The target was ribonuclease HII, a bacterial enzyme that cleaves the RNA in RNA-DNA hybrids. The binding site spanned a stretch of β-sheet and the neighbouring helices, a surface of mixed hydrophobic, polar and charged side chains.

Target sequence: MTLSEFDNEIRKDYNVVCGCDEAGRGPLAGDVFAAAVIFDKDTVIEGINDSKKLTAKKREELFDEIMEKALDFSIQTATVEEIEDINILNAAMLAMKRAVEDMDTKPDVCLIDGNKTPEGLECPAIAVVKGDAKSQAVAAASILAKVARDRYMEQMAEQYPEYRFEKHKGYGTKLHYQMIDQYGPCGIHRMSFLKKYYAKKNGH

The binder was a nanobody, with three binding loops (CDR1 to CDR3) on a supporting framework.

Starting sequence: QVQLQESGGGLVQAGGSLRLSCAVSGISSRLAEVYWYRQAPGKQRELVAIIFGNKSGTYADSAKGRFTISRDNTKNTVYLQMDNLKPEDTAVYYCNAYGGRQNYWGQGTQVTVSS

Residues are numbered sequentially along each chain, without an antibody numbering scheme. All structures were predicted, and every binding outcome was computed from them rather than measured.

## Variant 1: T58D

The binder's Thr58, in CDR2, only grazed the target's Asp31 and Thr77. With aspartate there, predicted binding was much weaker. No reliable bound arrangement emerged, but a negative charge near Asp31 may have been repelled.

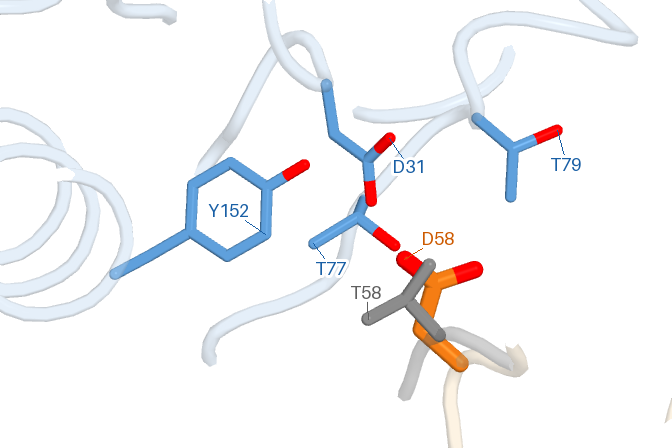
T58D laid onto the earlier pose, with the old side chain gray, the new one orange, and the target's Asp31, Thr77, Thr79 and Tyr152 blue. Here and below, any dashes link polar atoms that lie close in one sampled model; the description keeps to bonds found in a majority of the models.

## Variant 2: F52I

Phe52 in CDR2 rested on a hydrophobic patch formed by the target's Phe33, Ile75 and Ala148. The swap to isoleucine was expected to reduce affinity. The binder could not be placed with confidence; a smaller, branched side chain probably covered the patch less well than a ring.

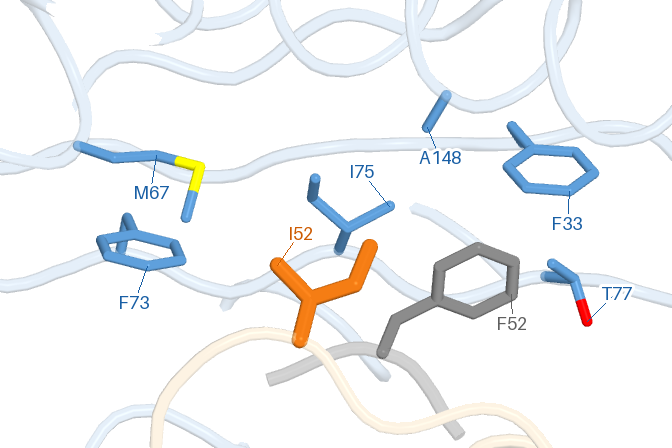
F52I beside the target's Phe33, Ile75 and Ala148.

## Variant 3: F52Y

The same Phe52, on the same patch, next became tyrosine. Predicted binding was stronger, and this became the best design so far.

Tyr52 still lay against Ile75 and Ala148, but the binder shifted. Its Arg45 backbone gained a hydrogen bond to the target's Gln159, while its Lys64 lost a salt bridge to Glu81. Keeping the ring likely preserved the packing, and the added hydroxyl may have favored the new pose.

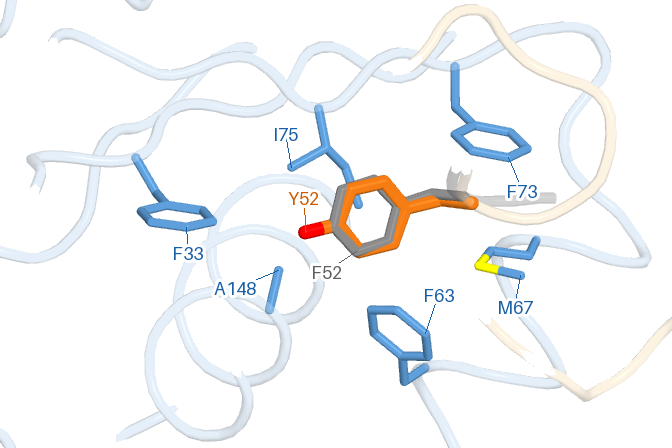
F52Y, with the old binder laid onto the new pose, among the target's Phe33, Phe63, Ile75 and Ala148.

## Variant 4: E33T and K55S

Both original residues formed salt bridges: Glu33 in CDR1 with the target's Arg151, and Lys55 in CDR2 with its Asp72. Lys55 also leaned on the target's Phe73. Together the swaps greatly weakened predicted binding and left no dependable model of the complex. Lost charge pairing was a plausible cause, but this variant could not tell the two swaps apart.

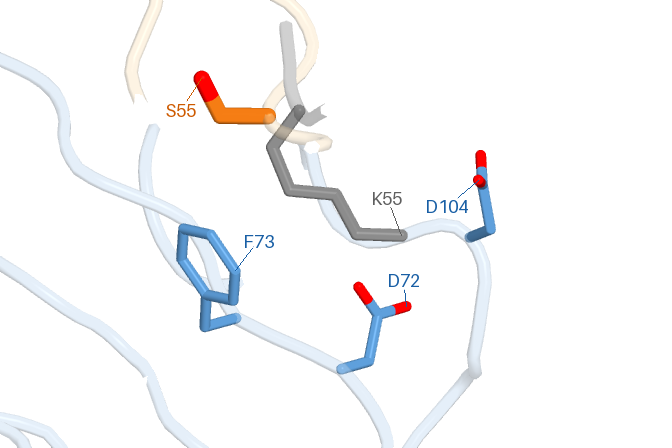
K55S laid onto the earlier pose, near the target's Asp72, Phe73 and Asp104.

## Variant 5: G57T and T58I

In CDR2, Gly57 brushed the target's Gln76, and Thr58 sat against Gln76 and Thr77. The pair of swaps was expected to enhance affinity, and both were carried forward.

Thr57 made a backbone hydrogen bond to Gln76, and Ile58 extended its packing to the target's Ile75. The binder's Ser56 also gained a hydrogen bond to the backbone of Ile75. Threonine and isoleucine favor extended backbones, so the loop may have settled more closely along the target's strand, though neither swap was tested alone.

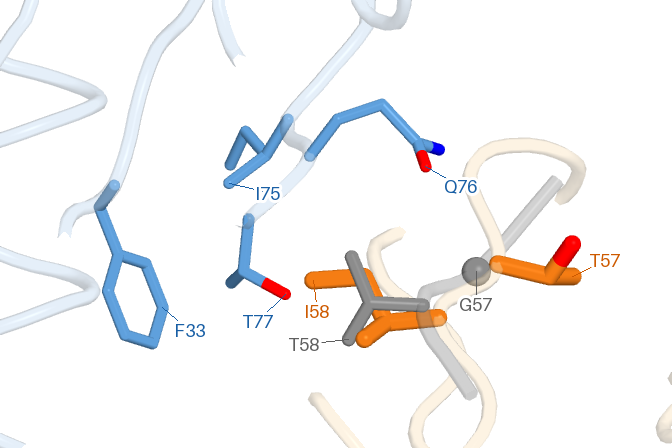
G57T and T58I with the target's Phe33, Ile75, Gln76 and Thr77.

## Variant 6: S56T and Y98V

Ser56 held that bond to Ile75, while Tyr98 in CDR3 hydrogen-bonded to the target's Glu60 and lay against Arg151. Predicted binding fell far below that of the best design so far. With no trustworthy pose, the contacts could not show which swap was responsible.

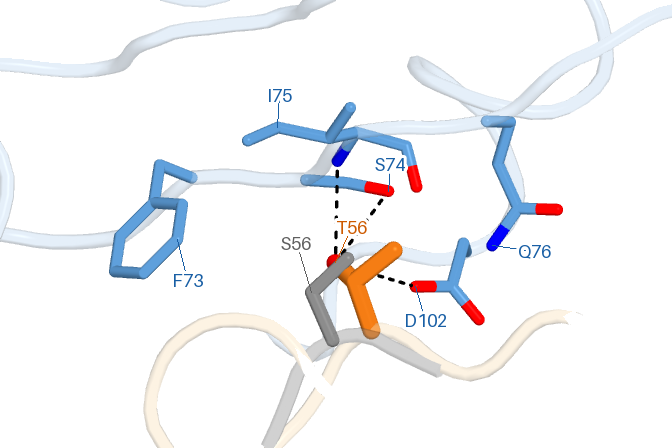
S56T, one of the two swaps, near the target's Phe73, Ser74, Ile75 and Asp102.

## Variant 7: S56T

Here only Ser56, the partner of the target's Ile75 backbone, was changed. This alone made predicted binding much weaker.

Thr56 touched the target's Ser74 and Ile75 but hydrogen-bonded to Asp102 in place of the backbone, and the distant bond from binder Arg45 to Gln159 disappeared. The extra methyl group probably crowded a tight spot, which could also account for the previous result.

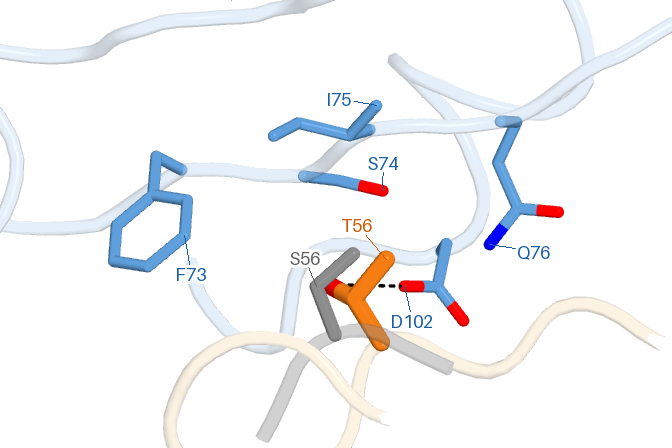
S56T with the target's Ser74, Ile75, Gln76 and Asp102.

## Variant 8: Y35F and I58V

Tyr35 in CDR1 lay against the target's Gln155, and Ile58 spanned Ile75, Gln76 and Thr77. Trimming both side chains was expected to reduce affinity. Phe35 kept its contact, whereas Val58 reached only Thr77. That suggested lost packing at position 58, although a role for the tyrosine hydroxyl could not be excluded.

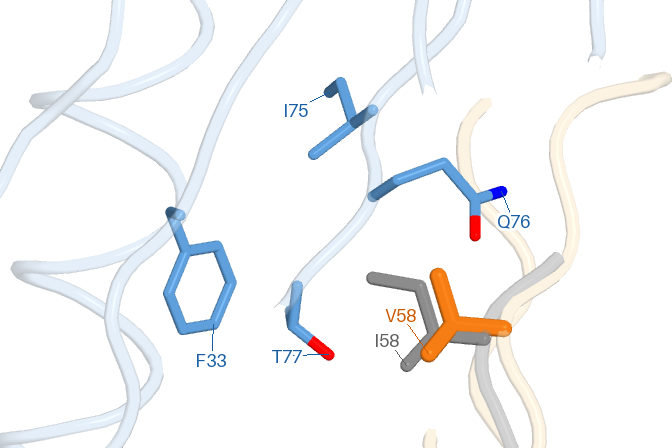
I58V beside the target's Ile75, Gln76 and Thr77.

## Variant 9: N103D

Asn103 in CDR3 hydrogen-bonded to Gln155 and Glu158 on a target helix. Aspartate gave far weaker predicted binding. It held no lasting contact, and the binder's Tyr35 also came away from Gln155. An amide can donate a hydrogen bond to glutamate, whereas a carboxylate cannot and was probably repelled.

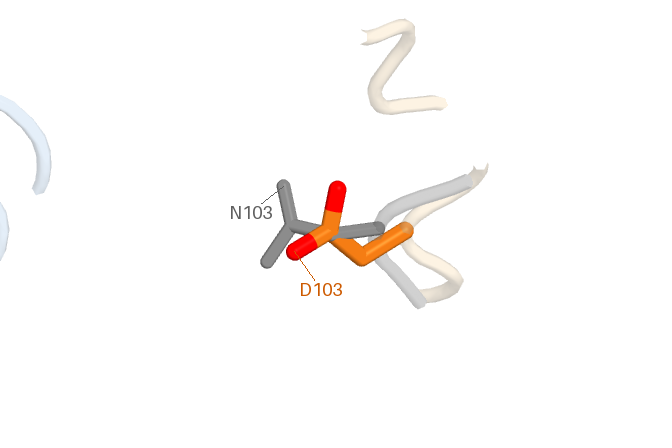
N103D, with the old binder laid onto the new pose and no target residue near enough to draw.

## Variant 10: R101I

Arg101 in CDR3 made only glancing contact with the target's Glu60. Predicted binding was weaker with isoleucine. The new side chain touched Glu60 just as lightly, so local contacts explained little; a longer-range attraction between the charges may have been lost.

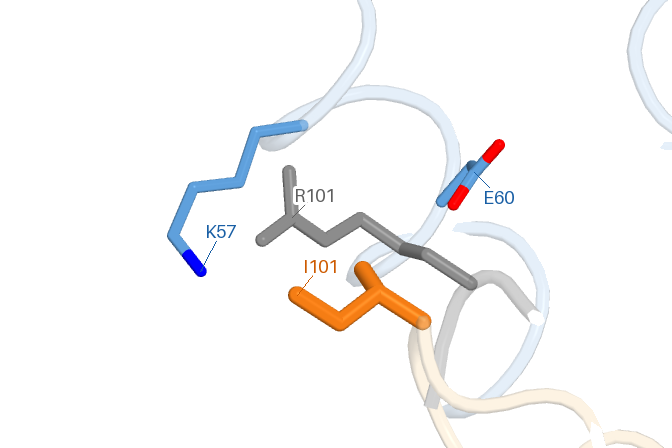
R101I near the target's Lys57 and Glu60.

## Variant 11: Y52V

Tyr52 covered the target's Ile75 and Ala148. Valine in its place was expected to reduce affinity sharply. Val52 reached only Ile75, and the binder's Tyr98 lost its bond to Glu60. As with isoleucine earlier, a short aliphatic side chain seemed unable to replace the ring.

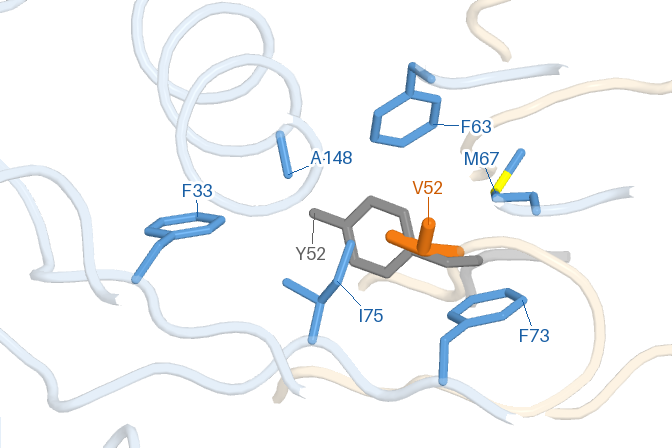
Y52V among the target's Phe33, Phe63, Ile75 and Ala148.

## Variant 12: L31V and S56F

Leu31 in CDR1 had no consistent target contact, while Ser56 bonded to the target's Ile75 backbone. Predicted binding was much weaker, and the pose was uncertain. Phenylalanine is bulky and has no hydroxyl, so the result with threonine made S56F the likelier cause, though it was not isolated.

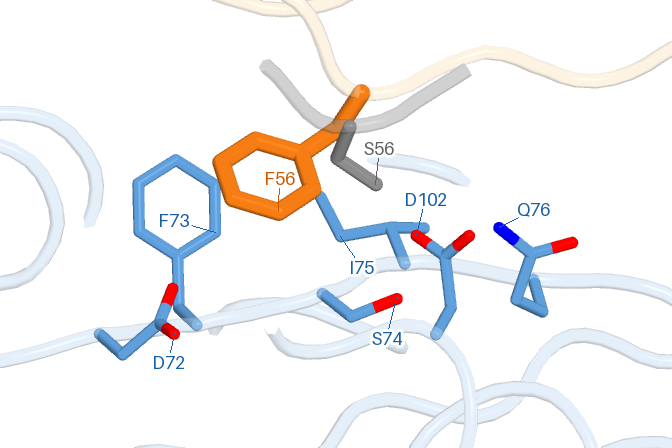
S56F near the target's Phe73, Ser74, Ile75 and Asp102.

## Variant 13: E33D

Glu33 lay against the target's Arg151 and formed a salt bridge with it. Shortening it to aspartate strengthened predicted binding, giving a new best design so far. Asp33 kept both interactions, and the binder's Arg101 settled against Glu60, while a few contacts elsewhere lapsed. A shorter side chain may have fitted better beside Arg151.

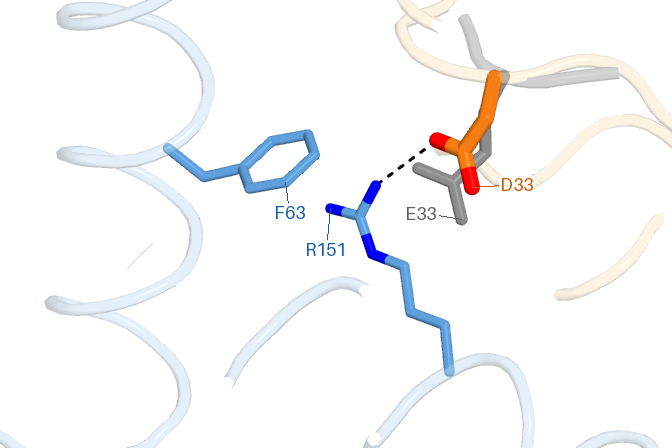
E33D with the target's Phe63 and Arg151.

## Variant 14: D33T

Asp33, paired with Arg151, was then swapped for uncharged threonine. This was expected to enhance affinity further, and it was kept.

Thr33 hydrogen-bonded to Arg151, and the binder's Leu31 came to rest on the target's Asp64. Compactness and polarity apparently mattered more here than charge. The result also cast suspicion on K55S in variant 4, although the surrounding sequence had since changed.

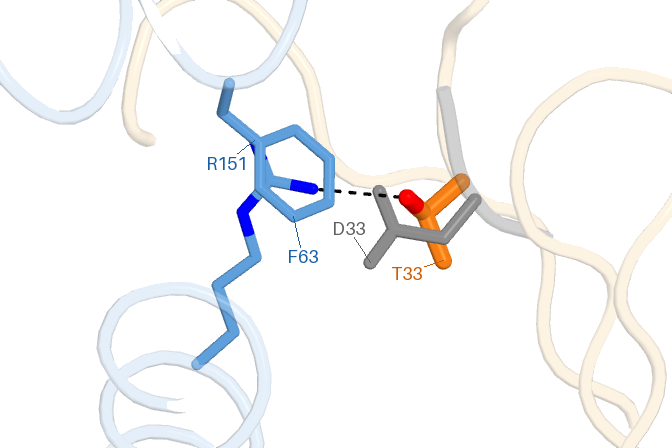
D33T with the target's Phe63 and Arg151.

## Variant 15: G99I

Gly99 in CDR3 made no stable contact with the target. Isoleucine weakened predicted binding. It found no partner either, and the contact between binder Leu31 and Asp64 was lost. The cause was unclear, but glycine may have allowed a loop shape that isoleucine resisted.

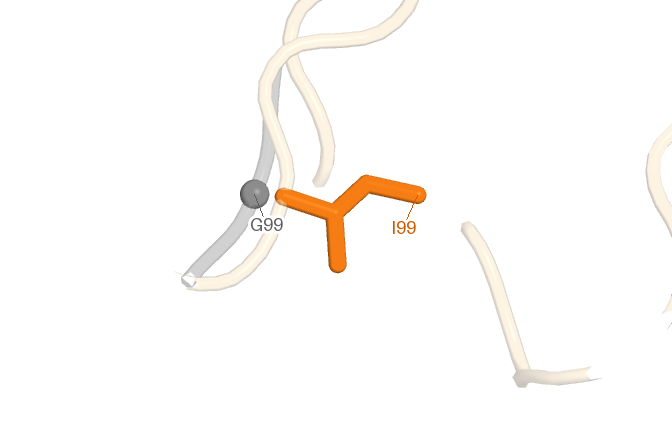
G99I, with no target residue close enough to be shown.

## Variant 16: N54A and N103Q

Asn54 in CDR2 had no regular partner, while Asn103 bridged the target's Gln155 and Glu158. Predicted binding was essentially unchanged, and the swaps were not kept. Ala54 likewise had no partner, and Gln103 bonded to Glu158 alone. Retaining an amide may have been enough, unless the two swaps offset each other.

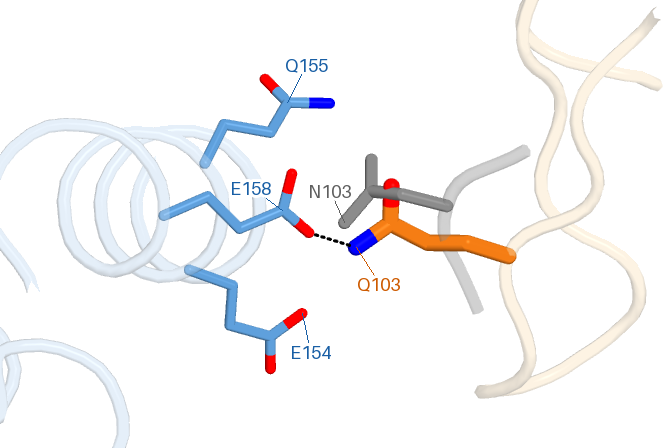
N103Q beside the target's Glu154, Gln155 and Glu158.

## Variant 17: N103D

Asn103, still bonded to Gln155 and Glu158, again became aspartate, now in the design carrying Thr33. Once more, predicted binding was far weaker. Asp103 sat near the negative Glu158, and the binder's Tyr35 and Asn96 both lost contact with Gln155, which supported charge repulsion as the explanation.

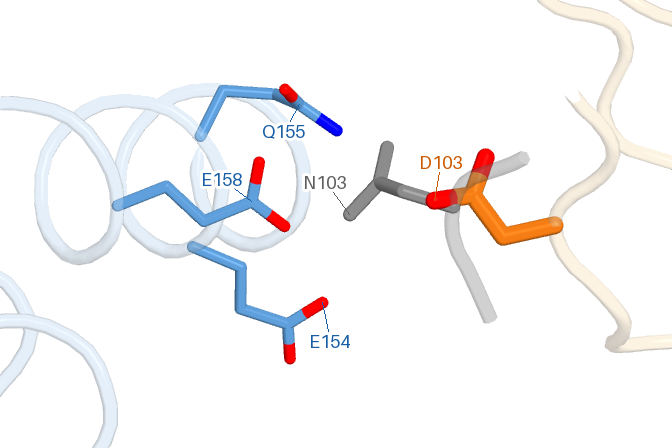
N103D beside the target's Glu154, Gln155 and Glu158.

## The final design

The best design overall was variant 14, which differed from the start by E33T, F52Y, G57T and T58I. Its predicted binding was much stronger than that of the starting nanobody, and its interface was modelled with confidence.

Final sequence: QVQLQESGGGLVQAGGSLRLSCAVSGISSRLATVYWYRQAPGKQRELVAIIYGNKSTIYADSAKGRFTISRDNTKNTVYLQMDNLKPEDTAVYYCNAYGGRQNYWGQGTQVTVSS

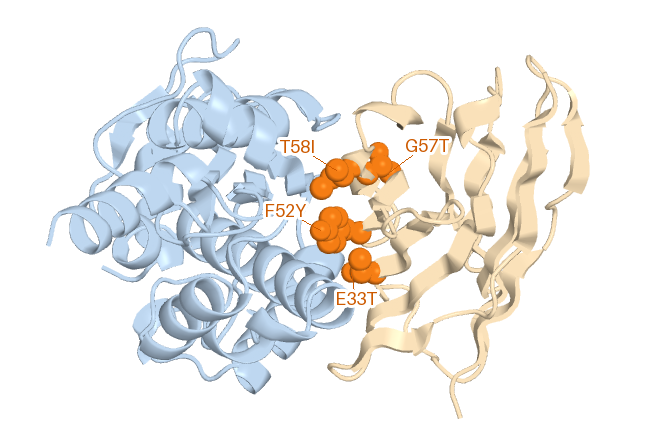
The final complex, with the target pale blue, the binder pale orange, and the side chains that differ from the start as orange spheres.

## What the target wanted from a binder

In CDR2, the predictions favored an aromatic ring at position 52, preferably tyrosine, over the target's Phe63, Ile75 and Ala148. Along the target's strand they favored a small serine at 56, bonded to the Ile75 backbone, followed by the Thr57 and Ile58 pair. Lys55, with salt bridges to the target's Asp72 and Asp104, was probably worth keeping.

Against the helices, they favored a short polar side chain at binder position 33, facing Arg151, and a neutral amide at 103, facing Gln155 and Glu158. The binder's Tyr35, Tyr37 and Asn96 also gathered around Gln155, although their separate contributions were untested.

The changes to avoid, by these predictions, were aspartate at binder positions 58 or 103, a branched aliphatic residue at 52, extra bulk at 56, and isoleucine in place of Gly99 or Arg101.